The target is proteinase inhibitor I-B from tobacco, Nicotiana tabacum. Its site combines helical residues with neighbouring loops, and a 93-residue minibinder covers it with five strands.

Target sequence: PGVTKERWPELLGTPAKFAMQIIQKENPKLTNVQTVLNGTPVTEDLRCNRVRLFVNVLDFVVQTPQVG

Starting binder sequence: DLEELFAIAEERHDLEGAEITEVTRIEDDNISIEIRRYVFIDENGEERTRYVMAAIEENDPNRPNRTDYYLIVVDADEEEILSRDIFIVDHDH

Predicted structure:
């Protein structure tokens, strides 16, 4: 219940380095913010302190970041 | 400055009349980032959401005469990058 932010549609298309700064400033409890090359298989587990930034080869975000 | 970048995006993407509903800002000695959420009613009467990120990166000790400008526009409803512009100015090279 609550209004805790878990998605960042505003960060789509941004450089991953900027996206990381914004996510960590807005919620310092997200201790695991990582980049993943888009198309790489990832585990299906869910983590409440993790945000995966799916990026292209130039490190730009290509999917809306979300907690998980 | 960041206002000039936003003016460019607002003109190019017809956002001059849109309502800015949210602003996210980060600023330190090396970087200024601002993201604005724009909401408007389209020609079909539907509410649309766009994001514009403008950023200036400068004063990097490893690249002291270089300034990088970023301007990114996103359609939030379609999750589509509408434009991505990077302008690099190097004053001594």
């Amino acid at each position: 219940p609550g209004v805790t932010k878990e998605r960042w549609p505003e960060l789509l298309g941004t450089p991953a380095k900027f996206a990381m700064q914004i996510i960590q400033k807005e919620n310092p409890k997200l201790t695991n913010v990582q980049t993943v090359l888009n198309g790489t298989p990832v585990t299906e587990d869910l983590r409440c302190n993790r945000v995966r930034l799916f990026v292209n080869v130039l490190d730009f975000v290509v999917q809306t970041p979300q907690v998980g | 400055d960041l206002e000039e970048l936003f003016a460019i995006a607002e003109e190019r993407h017809d956002l001059e009349g849109a309502e800015i509903t949210e602003v996210t800002r980060i600023e330190d000695d090396n970087i200024s980032i601002e993201i604005r959420r724009y909401v408007f009613i389209d020609e079909n009467g539907e509410e649309r959401t766009r994001y514009v990120m403008a950023a200036i990166e400068e004063n990097d000790p490893n690249r002291p005469n270089r300034t990088d400008y970023y301007l990114i526009v996103v359609d939030a409803d379609e999750e589509e990058i509408l434009s991505r512009d990077i302008f690099i100015v190097d004053h001594d090279h």

Target Phe18 lies among binder Ile31, Ile33, Met53, Ala55 and Tyr70, while binder Glu57 and Glu79 form salt bridges with target Lys17 and Arg7, respectively. Every structure and every effect on binding here is computed, not measured. All mutations are in the binder.

Does the p.Met53Phe + p.Ile72Thr + p.Asp92His mutant bind more tightly or more loosely than the starting design? More tightly, the prediction says, and all three mutations carry forward. Binder Phe53 keeps methionine's contacts with target Thr14 and Phe18 and adds Pro15, perhaps because a broad ring covers this patch better. Binder Thr72 adds a hydrogen bond to the backbone of target Gly13, while position 92 makes no lasting contact. No single mutation can take the credit.

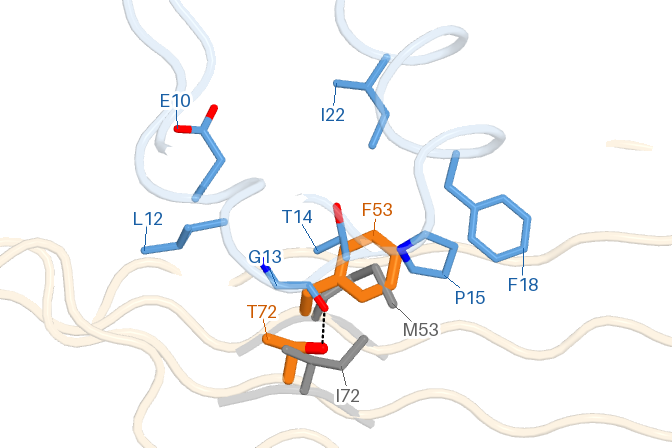
Binder p.Met53Phe + p.Ile72Thr, old side chains gray and new ones orange, near target Gly13, Thr14, Pro15 and Phe18 in blue. These views use one predicted model apiece and draw its polar contacts as dashes; the text follows the consensus of the predictions, so the two can differ.

What does p.Ile26Tyr + p.Phe53Asn + p.Glu80Phe do to binding? It greatly weakens predicted binding and is dropped. Binder Asn53 hydrogen-bonds to the target backbone at Glu10 and Leu12 but gives up Pro15 and Phe18. Binder Tyr26 trades target Ile22 and Lys25 for Phe18 and Gln21, position 80 still only grazes the target, and the salt bridge to target Lys17 disappears. New hydrogen bonds apparently cannot offset these losses.

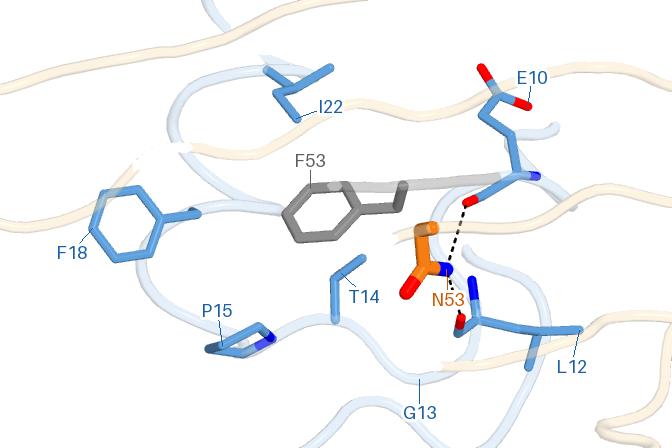
Binder p.Phe53Asn near target Glu10, Leu12, Thr14 and Phe18.

Before p.Ile31Gly + p.Arg50Gly + p.Arg84Gln goes on an order sheet, does it hurt binding? No, it is predicted to be essentially neutral, and it is not kept. Binder Gly31 has no side chain to reach target Phe18, whereas binder Gln84 gains a hydrogen bond to the backbone of target Gly13 and leaves Phe60. Gains and losses may cancel. Binder position 50 is off the interface.

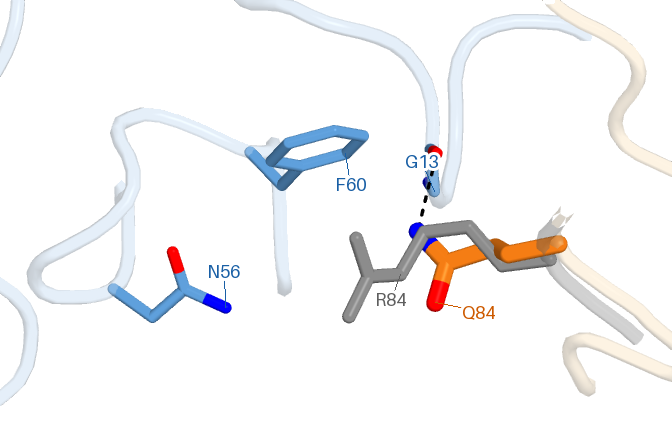
Binder p.Arg84Gln near target Gly13, Asn56 and Phe60.

Would p.Phe53Asn + p.Glu57Trp hurt the binder's grip? Yes, the modelled grip is far weaker, so the mutant is discarded. It cannot be placed reliably on the target, leaving its contacts unknown. Removing both the ring against target Phe18 and the charge paired with target Lys17 is a plausible cause.

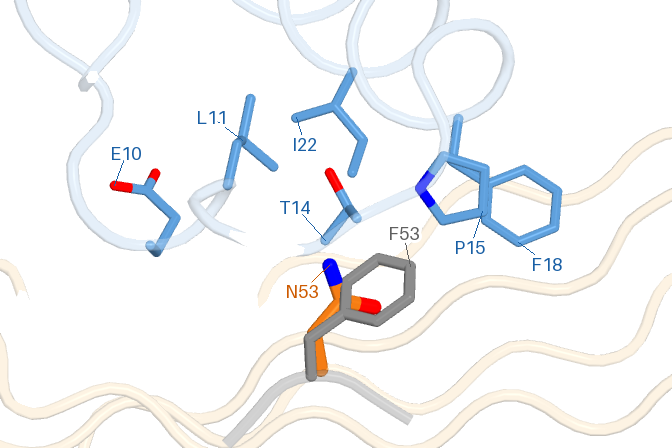
Binder p.Phe53Asn with target Thr14, Pro15 and Phe18.

Does p.Ile26Leu + p.Phe53Met + p.Arg84Gln bind more tightly or more loosely than the best design so far? Slightly more loosely, as computed, and it is set aside. Binder Met53 touches target Thr14 but misses Pro15 and Phe18, and binder Leu26 exchanges target Lys25 for Gln21. The reduced packing may outweigh the hydrogen bond from binder Gln84 to target Gly13.

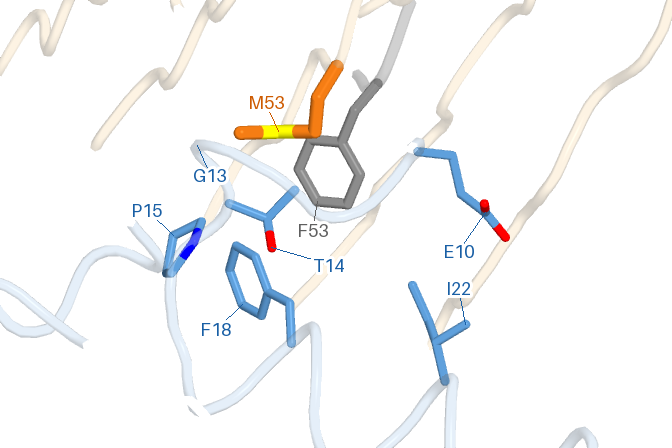
Binder p.Phe53Met near target Thr14, Pro15 and Phe18.

What does p.Asn62Glu + p.Glu80Arg + p.Arg84Gln do to binding? It strengthens predicted binding, and this mutant becomes the best design so far. The amide of binder Gln84 bonds to the backbone of target Gly13 while the side chain stays against Phe60. Binder Glu62 has no persistent contact, and Arg80 merely brushes target Leu12. The bond may help, but it also appears in two mutants that bring no improvement, so contacts explain this gain only partly.

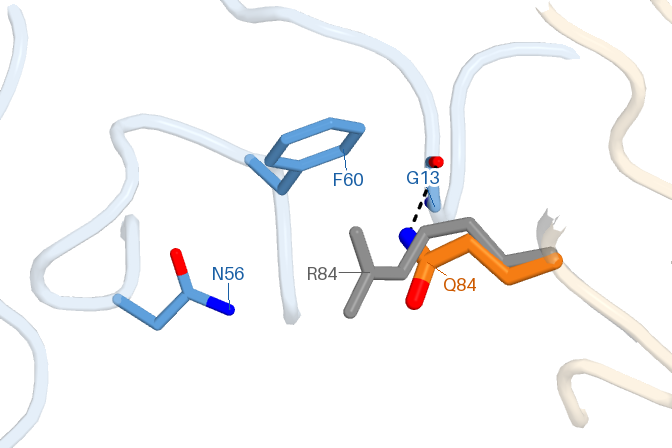
Binder p.Arg84Gln beside target Gly13 and Phe60.

Before anyone orders p.Tyr51Asn + p.Glu79Ile + p.Arg80Tyr, does it hurt binding? Yes, predicted binding suffers badly, and the mutant is dropped. The short binder Asn51 hardly reaches target Pro9 and Glu10, where tyrosine rests. Binder Ile79 meets target Leu12 but cannot replace glutamate's salt bridge to Arg7 or hydrogen bond to Thr64. Binder Tyr80 has no stable partner. The binder shifts on the target, possibly because two anchors go at once.

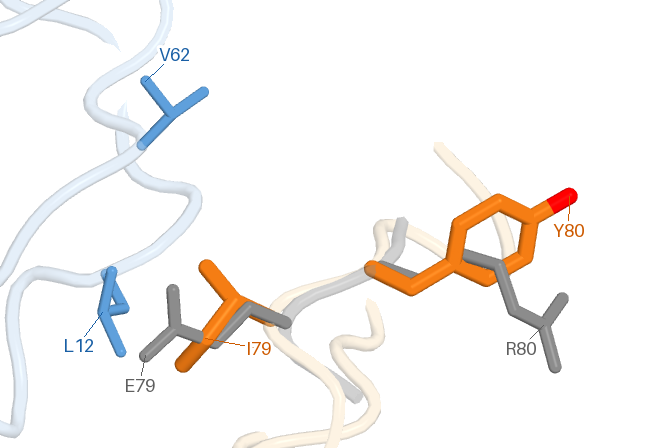
Binder p.Glu79Ile + p.Arg80Tyr near target Leu12 and Val62, with the old binder overlaid on the new pose.

Would p.Ile26Leu + p.Ile41Glu + p.Phe53Met hurt the binder's grip? Yes, it is expected to weaken binding and is not kept. Again binder Met53 loses target Pro15 and Phe18, and binder Leu26 loses target Lys25; binder position 41 stays clear of the target. This second setback for the pair suggests that shape matters as well as hydrophobicity, though their effects cannot be separated.

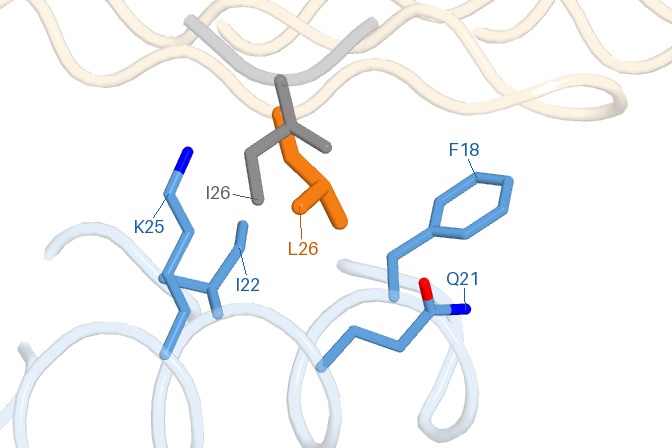
Binder p.Ile26Leu near target Gln21, Ile22 and Lys25.

Does p.Thr72Leu + p.Ile86Phe bind more tightly or more loosely? Neither; it is predicted to bind about as well, and the best design so far stands. Binder Leu72 swaps the backbone hydrogen bond for nonpolar contact with target Gly13 and Thr14, while binder Phe86 loses touch with target Phe60. Neither lost interaction seems indispensable.

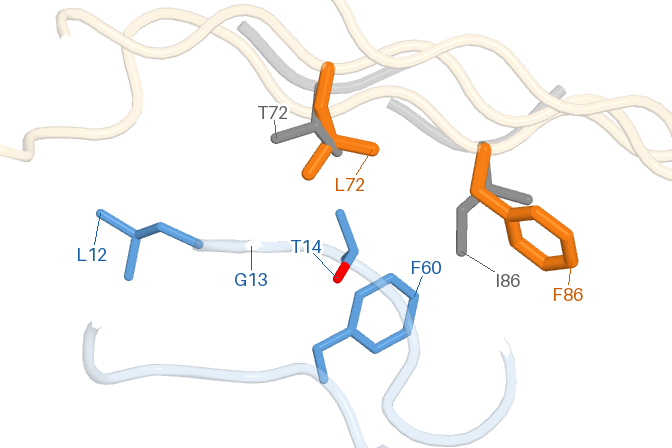
Binder p.Thr72Leu + p.Ile86Phe with target Gly13, Thr14 and Phe60.

What does p.Gly17Asp + p.Val52Ala do to binding? Nothing notable; computed binding holds steady, and neither mutation is retained. That fits their locations, one in a binder loop and one in the third strand, neither engaging the target before or after.

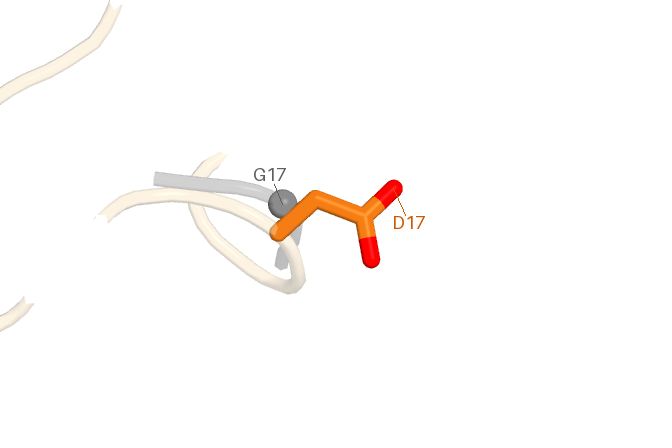
Binder p.Gly17Asp, with no target residue close enough to draw.

Before p.Ile31Ser + p.Glu79Met is ordered, does it hurt binding? Yes, predicted binding suffers severely, and the mutant is rejected. Its placement is too uncertain to read contacts from. Small, polar serine probably suits target Phe18 poorly, and methionine has no charge for target Arg7. Since an earlier mutant tolerates glycine at binder position 31, suspicion falls more on losing Glu79.

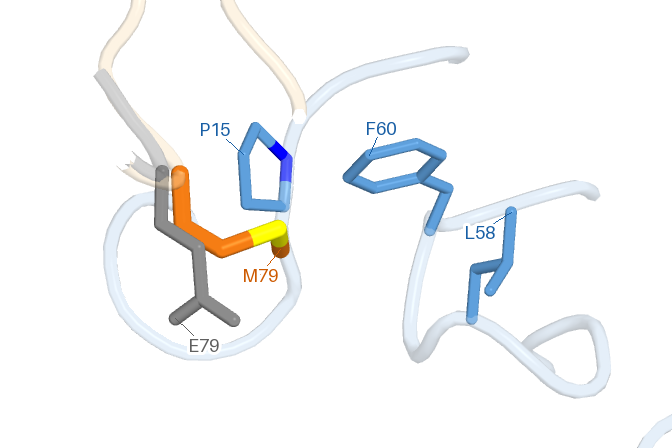
Binder p.Glu79Met with target Pro15, Leu58 and Phe60, the old binder overlaid on the new pose.

Would p.Ile31Val + p.Thr72Ile hurt the binder's grip? No, it is predicted to improve it, and both mutations carry forward. The smaller binder Val31 still meets target Phe18, and the restored binder Ile72 lies against target Gly13 without a hydrogen bond. Binder Ile33 now reaches target Ile22, but several other contacts vanish, so the reason for the gain is unclear.

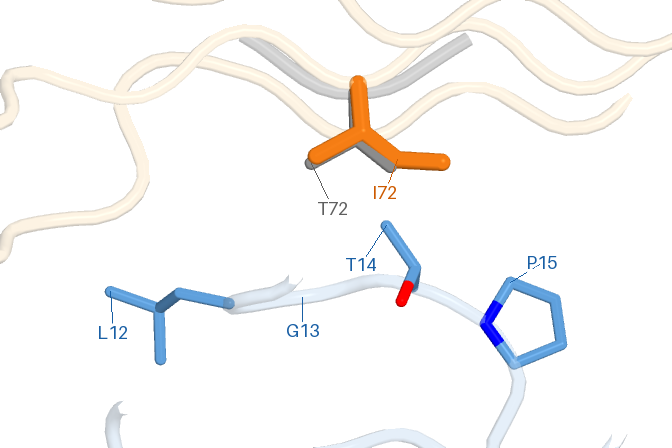
Binder p.Thr72Ile near target Leu12, Gly13 and Thr14.

Does p.Asp28Met + p.Ile72Thr + p.Gln84Val bind more tightly or more loosely? More loosely in the prediction, so it is discarded. Binder Met28 touches target Gln21 without aspartate's hydrogen bond, and binder Val84 keeps target Phe60 but cannot bond to Gly13. Binder Thr72 regains its own bond to that glycine, apparently without compensating.

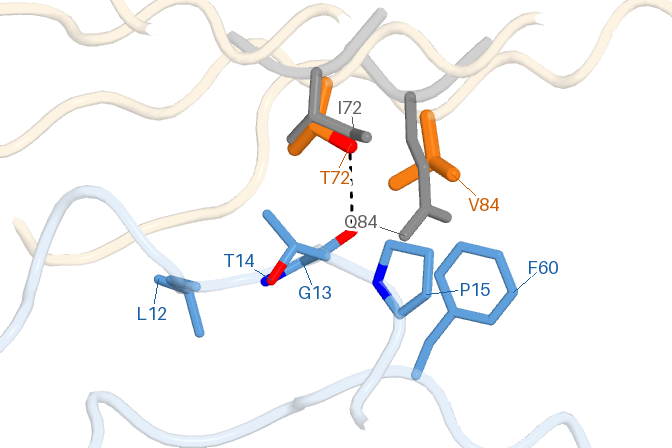
Binder p.Ile72Thr + p.Gln84Val near target Gly13 and Phe60.

What does p.Val31Phe + p.Ile72Thr + p.Glu79Asn do to binding? It weakens modelled binding and is not kept. Binder Phe31 spans target Phe18 and Gln21, and binder Thr72 bonds to target Gly13 again. However, the shorter, neutral binder Asn79 only skims target Arg7 and Thr64, and the missing salt bridge and hydrogen bond may outweigh those additions.

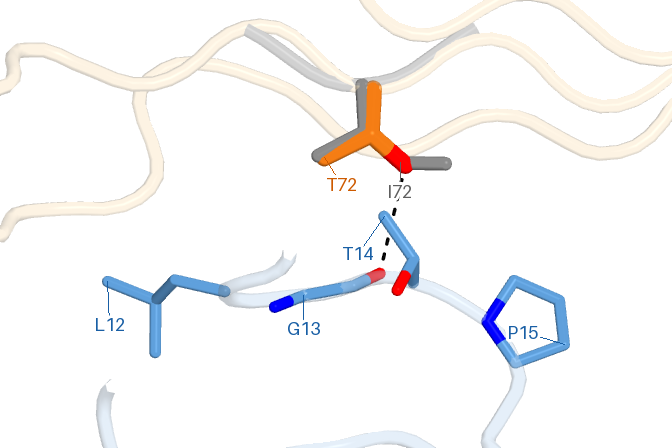
Binder p.Ile72Thr near target Leu12, Gly13 and Thr14.

The best design overall is p.Ile31Val + p.Met53Phe + p.Asn62Glu + p.Glu80Arg + p.Arg84Gln + p.Asp92His. It has a confidently modelled interface and is predicted to bind far better than the starting design.

Final binder sequence: DLEELFAIAEERHDLEGAEITEVTRIEDDNVSIEIRRYVFIDENGEERTRYVFAAIEENDPERPNRTDYYLIVVDADEERILSQDIFIVDHHH

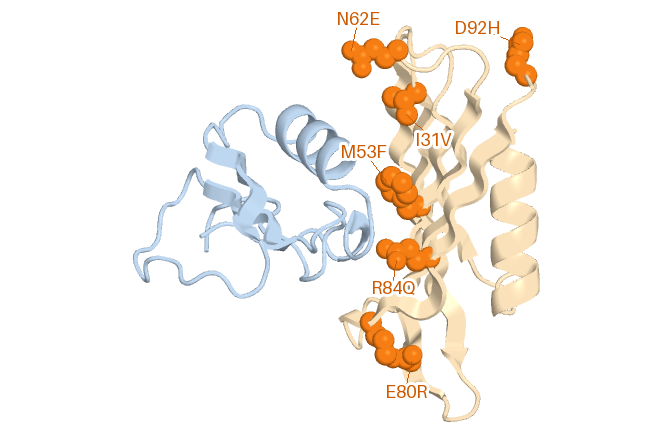
The final complex, target pale blue and binder pale orange, with side chains that differ from the start as orange spheres.

The predictions favor a hydrophobic cradle for target Phe18, built from aromatic binder Phe53 and Tyr70 and aliphatic Val31 and Ile33. Nearby, they favor binder Ile26 against target Ile22 and Lys25, and binder Tyr51 against target Pro9 and Glu10. At target Gly13, nonpolar binder Ile72 suffices, with binder Gln84 supplying a hydrogen bond to the backbone. The favored design also pairs acidic binder side chains with polar target partners: Glu79 with Arg7 and Thr64, Glu57 with Lys17, and Asp28 with Gln21.

Because the mutations come in groups, these preferences are inferences. The clearest things to avoid are removing the charge at binder position 79 and replacing the ring at position 53, especially with asparagine: every mutant that does either is predicted to bind more weakly.